# A minibinder against human asialoglycoprotein receptor 1

Let's begin with the surface this binder covered on human asialoglycoprotein receptor 1. It was mostly loops, with a little strand, and it offered a proline and a glycine amid arginines, aspartates and asparagines. Every structure I'll describe was computed, and every change in binding was a prediction rather than a measurement.

The target sequence was: HHHHHHHHGSGSGLNDIFEAQKIEWHESGSGCPVNWVEHERSCYWFSRSGKAWADADNYCRLEDAHLVVVTSWEEQKFVQHHIGPVNTWMGLHDQNGPWKWVDGTDYETGFKNWRPEQPDDWYGHGLGGGEDCAHFTDDGRWNDDVCQRPYRWVCETELDKASQEPPLL

The starting minibinder, 83 residues long, was: MRRLKFGSGKTSDEIFEDNFKDLEDFREFLRERIEFFKKKGKKEGAEKVSKLLEKAIEEGDNLEENADLFLEYLNVESRYLKQ

Predicted starting complex, target first:
């Protein structure tokens, strides 16, 4: 078994791919990739097509991001401005029982912007513990819906998460 | 009345193509849904779907735009026909 010293940092054989991605990051005019919008230390990407929630979630993860997690009214207004009056998936679901944000942000103590009748809060009725996913509605307030419906979606990645990258070499 | 199918791993364009054999099929679907909303007493929903039908006719053979109108239809369905 052969061990050599560790080269921690860039230097992989993916130079062409990394160079294209680096160019896109720099060419966006912000700390975000091309076609991503910077707001309050996060980067956001707004889809033009639709996907079921699970497929949208997977898309964001493949981009090293997550479905948008809304933690403030300021973020709500920013996202709502960009999506317009179109149903749009966010990173909130109750497929495992309680409502959970995909990035682990605590739901119970967090920001909420449900429509008045939403979500269905009846767990004992046999419906509230179902497989529901949250989306923005035409007025920006949240609704729960069947996760298989294709809606547009928003990916988010935090710039401060990148601050935990290995030290520059 | 037609049941919509939502296949996994697909974009809305692909889901649109899975459900409608051509654009006229989509327009006929919208016509059926307008009548369904009316029968359910959902006049505002029916009016919204009627506007979507007008747009679908205006867009002609533009697949991307008609797939977007299908997404808008799903918004109306979610708002007015919550199951």
């Amino acid at each position: 078994h052969h061990h050599h010293h560790h080269h921690h940092g860039s230097g992989s054989g993916l130079n062409d791919i990394f160079e294209a991605q680096k160019i896109e990051w720099h060419e966006s005019g912000s700390g975000c990739p091309v076609n991503w919008v910077e707001h309050e230390r996060s980067c956001y990407w707004f889809s033009r097509s639709g996907k079921a929630w699970a497929d949208a979630d997977n898309y964001c993860r493949l981009e090293d991001a997550h479905l948008v997690v809304v933690t403030s009214w300021e973020e709500q207004k920013f996202v709502q401005h960009h999506i317009g009056p179109v149903n749009t998936w966010m990173g909130l679901h109750d497929q495992n029982g309680p409502w959970k944000w995909v990035d682990g942000t605590d739901y119970e103590t967090g920001f909420k912007n449900w429509r008045p009748e939403q979500p269905d809060d009846w767990y004992g009725h046999g419906l509230g513990g179902g497989e529901d996913c949250a989306h923005f509605t035409d007025d920006g307030r949240w609704n729960d819906d069947v996760c298989q419906r294709p809606y547009r979606w928003v990916c988010e990645t935090e710039l401060d998460k990148a601050s935990q990258e290995p030290p520059l070499l | 009345m037609r049941r919509l199918k939502f296949g996994s791993g697909k974009t809305s364009d692909e889901i649109f193509e899975d459900n409608f054999k051509d654009l006229e099929d989509f327009r006929e679907f919208l016509r059926e849904r307008i009548e369904f909303f009316k029968k359910k007493g959902k006049k505002e929903g029916a009016e919204k779907v009627s506007k979507l039908l007008e747009k679908a006719i205006e867009e002609g053979d533009n697949l991307e735009e008609n797939a977007d109108l299908f997404l808008e239809y799903l918004n109306v369905e979610s708002r007015y026909l919550k199951q």

From the binder's N-terminal loop, F6 lay against target Q148, R149 and P150, and the G9 backbone hydrogen-bonded to target D55. From helix 1, S12 held target G50, and I15 rested on target P150. The remaining contacts came from helix 4. Each mutant was made from, and compared with, the best design so far, which I'll call the parent sequence.

## Helix 4 and the target's strand

We start with S78K, in the binder's helix 4, which was predicted to bind far more weakly. The serine had hydrogen-bonded to D145, on a target strand, and with lysine the binder could not be placed reliably. You might expect lysine to suit an aspartate, but perhaps there was too little room for so long a side chain.

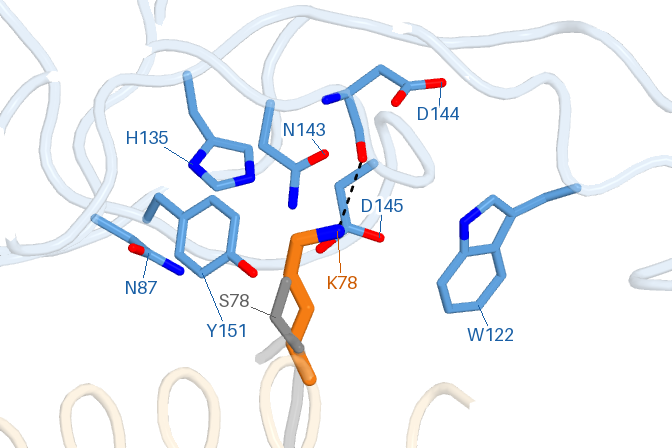
S78K near target N87, H135 and D145, with the old side chain in gray, the new one in orange and target residues in blue. Here and below, any dashes link polar atoms that lie close in one sampled model; the text counts only contacts that most of the models share.

## The binder's N-terminal loop

T11V, in the loop, came out far behind in the prediction. Threonine had only grazed target G50 and K51, yet the valine mutant had no dependable binding arrangement. Those light contacts hardly explain it. Valine has a methyl where threonine has a hydroxyl, so the loop may have depended on that polar group.

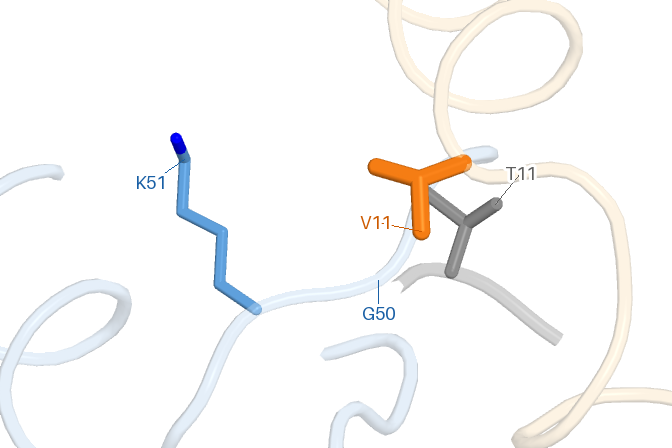
T11V beside target G50 and K51.

The next mutant combined F6L and G9L in the loop with E77R in helix 4, and it underperformed badly in silico. Its position on the target became uncertain. It had given up the aromatic ring beside target P150, the flexible glycine at target D55, and the negative charge paired with target R149. Any of these could have mattered.

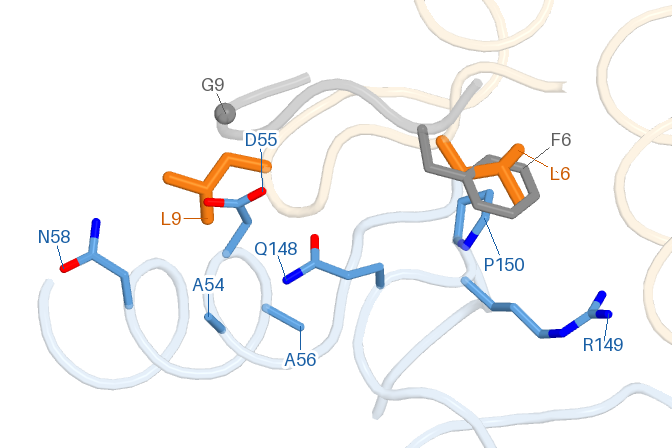
F6L and G9L, overlaid on the parent's pose, near target D55, Q148, R149 and P150.

R3K and T11S in the loop, together with N66L in helix 4, were predicted to strengthen binding. Binder positions 3 and 66 had no lasting target contact before or after. The new serine brushed target S49 as well as G50 and K51, and binder L71 gained packing against target G50. The helix or loop may have settled differently, but no single replacement can take the credit. All three entered the parent sequence.

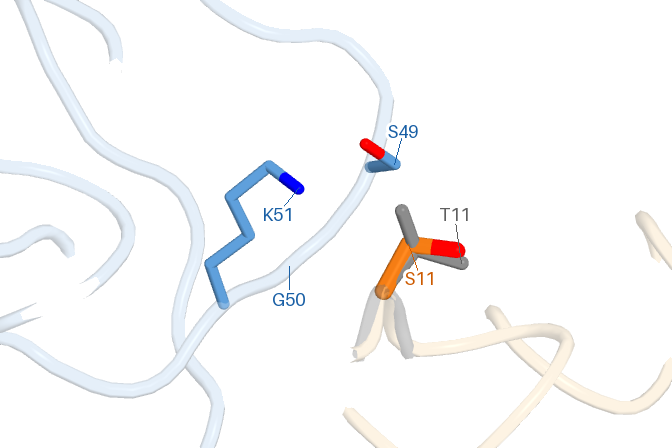
T11S alongside target S49, G50 and K51.

K10Y, one step back along the loop, was predicted to diminish binding sharply. Lysine had skimmed target G50, K51 and D55, while tyrosine skimmed K51, A52 and D55. Removing a positive charge near that aspartate might have contributed, but such faint contacts leave the size of the effect unexplained.

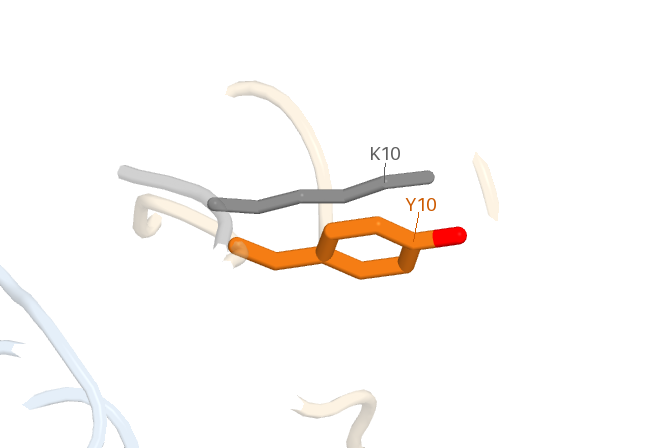
K10Y in the binder, with no target residue near enough to be drawn.

## The middle of helix 4 and the loop's edge

Now take N75T, in helix 4. It was predicted to bind more tightly. Asparagine had touched and hydrogen-bonded to target N87, whereas threonine nestled against both V86 and N87 and bonded to the N87 backbone. Its short branch plausibly suited this spot by offering a methyl for packing beside a hydroxyl for bonding. Binder S78 also gained a hydrogen bond to target N87, and binder L71 traded contact with target P150 for S49. The replacement was carried forward.

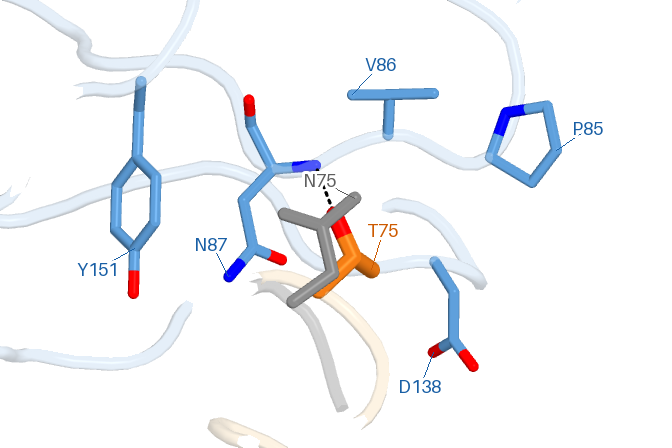
N75T among target P85, V86, N87, D138 and Y151.

K10P and S11A in the loop, with R79H in helix 4, were predicted to weaken binding greatly. Proline only grazed target D55, alanine made no steady contact, and binder G9 lost its backbone bond to D55. Arginine had lain against target R115 and formed a salt bridge with D138, but the shorter histidine scarcely reached either. A distorted loop, the missing charge pair, or both could have been responsible.

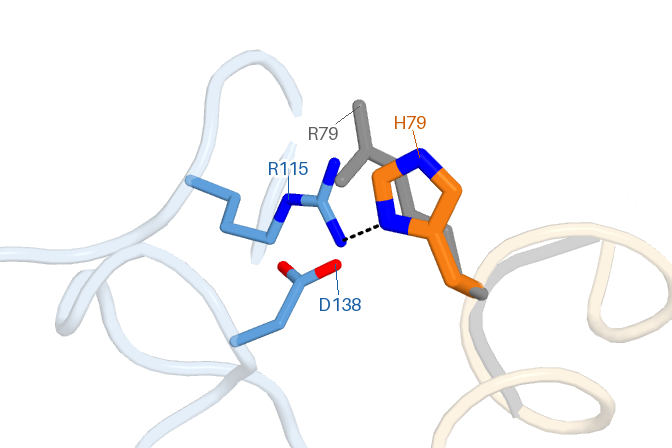
R79H facing target R115 and D138.

A mutant carrying S12N in helix 1, plus L74A and E77H in helix 4, fell far behind the parent sequence in the prediction. Serine had hydrogen-bonded to target G50 through both backbone and side chain, leucine had covered target P150, and glutamate had paired with target R149. No trustworthy complex emerged, so we can't separate the effects on hydrogen bonding, hydrophobic packing and charge.

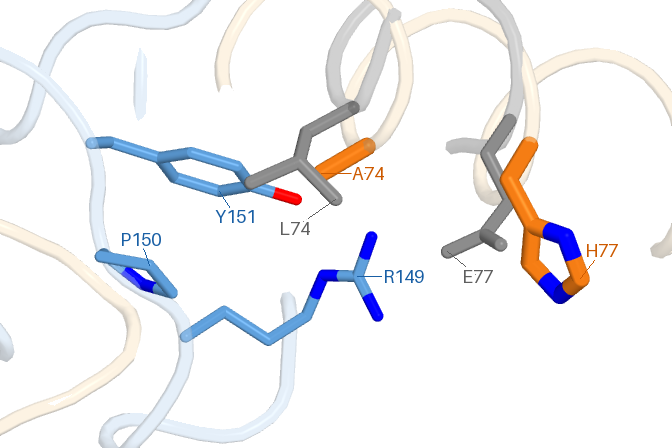
L74A and E77H, superimposed on the parent's pose, by target R149, P150 and Y151.

G7T and S11T in the loop, with K55E in helix 3, left predicted binding about the same. Binder positions 7 and 55 made no persistent contact in either form, and position 11 still brushed target S49, G50 and K51. Binder L71 lost its packing against target G50 without an evident net cost. The parent sequence stayed as it was.

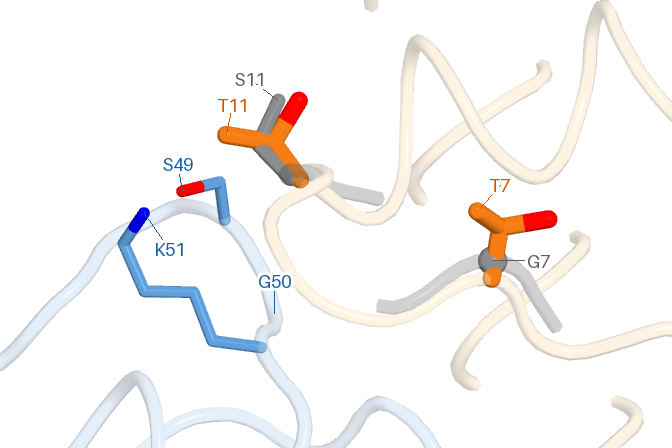
S11T and G7T with target S49, G50 and K51.

What about S11T alone? It came out level in the prediction and was not kept. Threonine lightly touched target G50 and K51, though no longer S49. Since this reversed T11S, that replacement probably did not explain the earlier gain by itself. Serine and threonine share a hydroxyl, which the valine and alanine tried here both lacked.

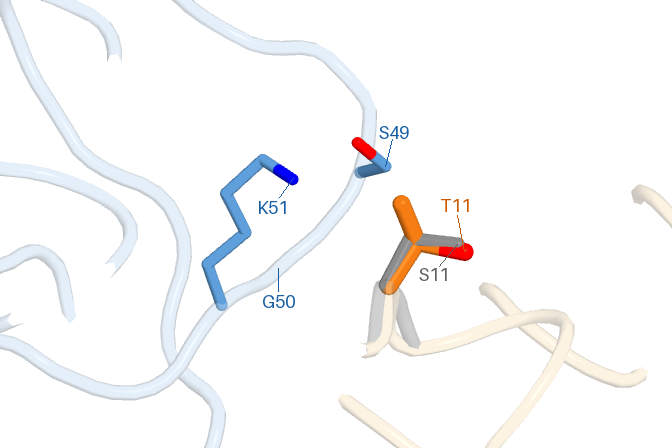
S11T next to target S49, G50 and K51.

## Along helix 4 and its charged flanks

F6I in the loop, with S78A and K82D in helix 4, was predicted to bind much more weakly. In the parent sequence, F6 had rested on target R149 and P150, S78 had hydrogen-bonded to target N87 and D145, and K82 had formed a salt bridge with that same aspartate. The mutant could not be positioned with confidence. Losing the ring, losing the hydroxyl and putting an acid beside target D145 were all plausible causes.

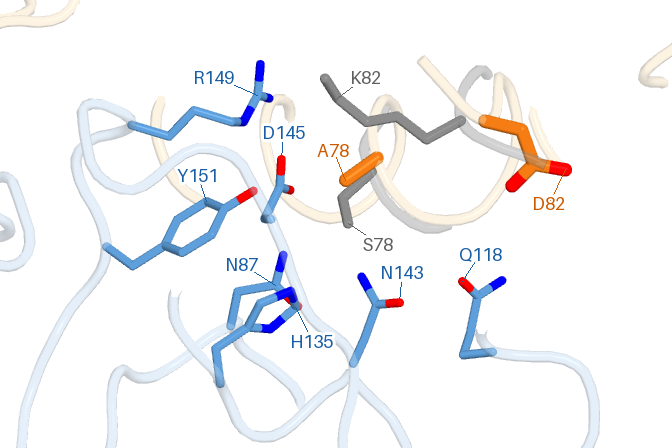
S78A and K82D, laid onto the parent's pose, near target N87, D145 and R149.

L81K, near the end of helix 4, performed on a par with the parent sequence in silico. Leucine had made no regular contact, while lysine sat near the like charge of target R149. Elsewhere, binder K48 gained a salt bridge to target D138, and binder K82 no longer held its charge close to R149. These changes may have offset each other, and the replacement was not adopted.

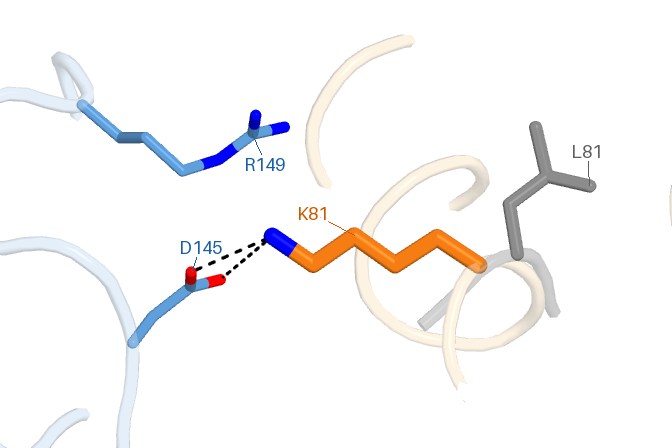
L81K in the neighborhood of target D145 and R149.

T75I, in the middle of the helix, was predicted to diminish binding severely. Threonine had fitted against target V86 and N87 and bonded to the N87 backbone, but isoleucine gave no reliable placement. It keeps the branch while adding bulk and dropping the hydroxyl. Because both asparagine and threonine had hydrogen-bonded here, I would infer a preference for a compact polar side chain.

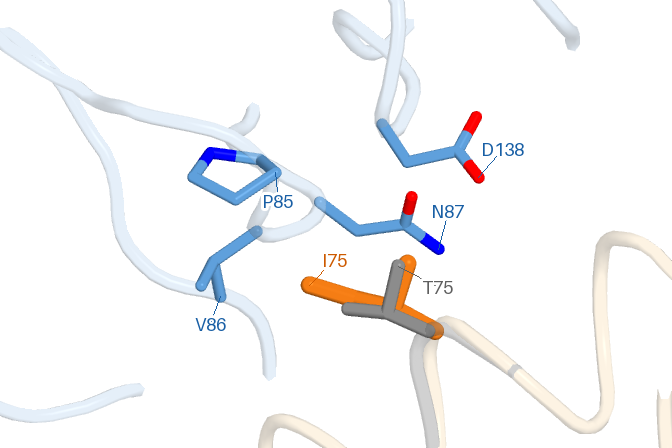
T75I, overlaid on the parent's pose, with target P85, V86, N87 and D138.

K43Y in helix 3, with E72L and R79Y in helix 4, underperformed in silico. Binder position 43 remained out of steady contact, and leucine packed against target V86, which glutamate had only brushed. Y79 kept contact with target R115 but lacked arginine's salt bridge to D138. The binder also shifted: its L74 backbone bonded to target R149, its K82 engaged target D144, and its L71 left target G50. The new contacts apparently did not make up for the lost ones, though no replacement was isolated.

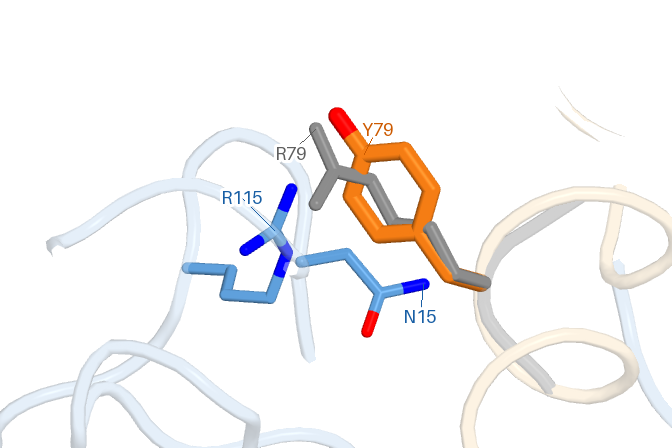
R79Y near target N15 and R115, with the parent binder laid onto the new pose.

K82F, at the helix's tip, made no appreciable difference to predicted binding. Lysine had lain against target D145 and R149, attracted by the first and sharing the charge of the second. Phenylalanine kept only the packing against R149. Relief from repulsion may have balanced the lost salt bridge, and the parent sequence retained its lysine.

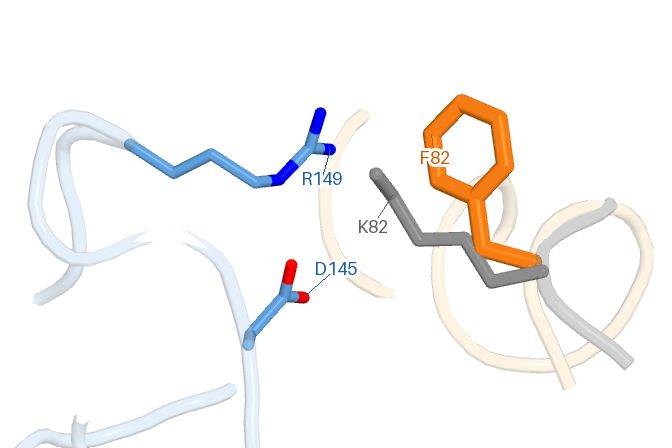
K82F beside target D145 and R149.

D68N, toward the other end of helix 4, came out about even in the prediction. The salt bridge to target R152 became a hydrogen bond to the same arginine, suggesting that a neutral partner of similar shape was enough. The aspartate stayed.

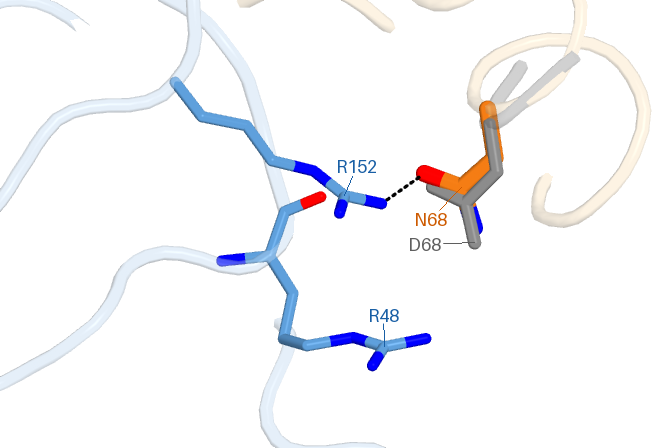
D68N near target R48 and R152.

## The whole interface

The best design overall carried R3K, T11S, N66L and N75T. It was predicted to bind more tightly than the starting minibinder, and its interface was modelled with confidence.

Its sequence was: MRKLKFGSGKSSDEIFEDNFKDLEDFREFLRERIEFFKKKGKKEGAEKVSKLLEKAIEEGDNLEELADLFLEYLTVESRYLKQ

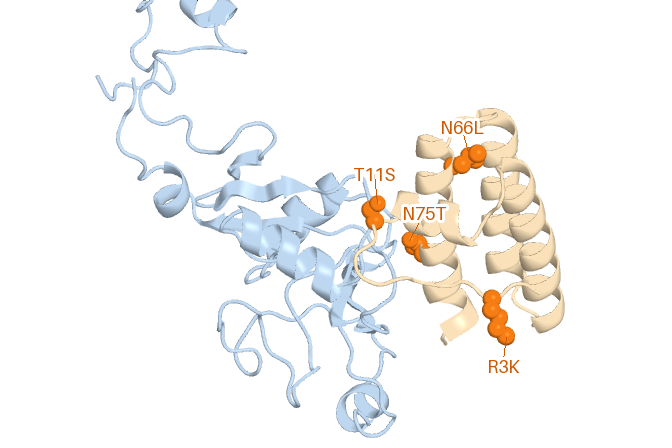
The final complex, with the target in pale blue, the binder in pale orange and side chains that differ from the start as orange spheres.

So what did this target want? The clearest evidence came from single replacements in the binder's helix 4, where the predictions favored small hydrogen-bonding side chains: threonine at 75 against target V86 and N87, and serine at 78 between target N87 and D145. In the binder's loop, they favored serine or threonine at 11, and lysine over tyrosine at 10.

Around those positions, the favored design covered target P150 with hydrophobic F6, I15 and L74, and held target D55 and G50 through G9 and S12. It paired binder E77 with target R149, and binder R79 with target D138. These look worth preserving, although I15 was never varied and the others changed only in combination. Binder positions 68, 81 and 82 were more forgiving, each tolerating a change of charge.

Above all, the predictions argued against putting a long charged residue at binder position 78, or trading the hydroxyl at 11 or 75 for a purely hydrophobic branch.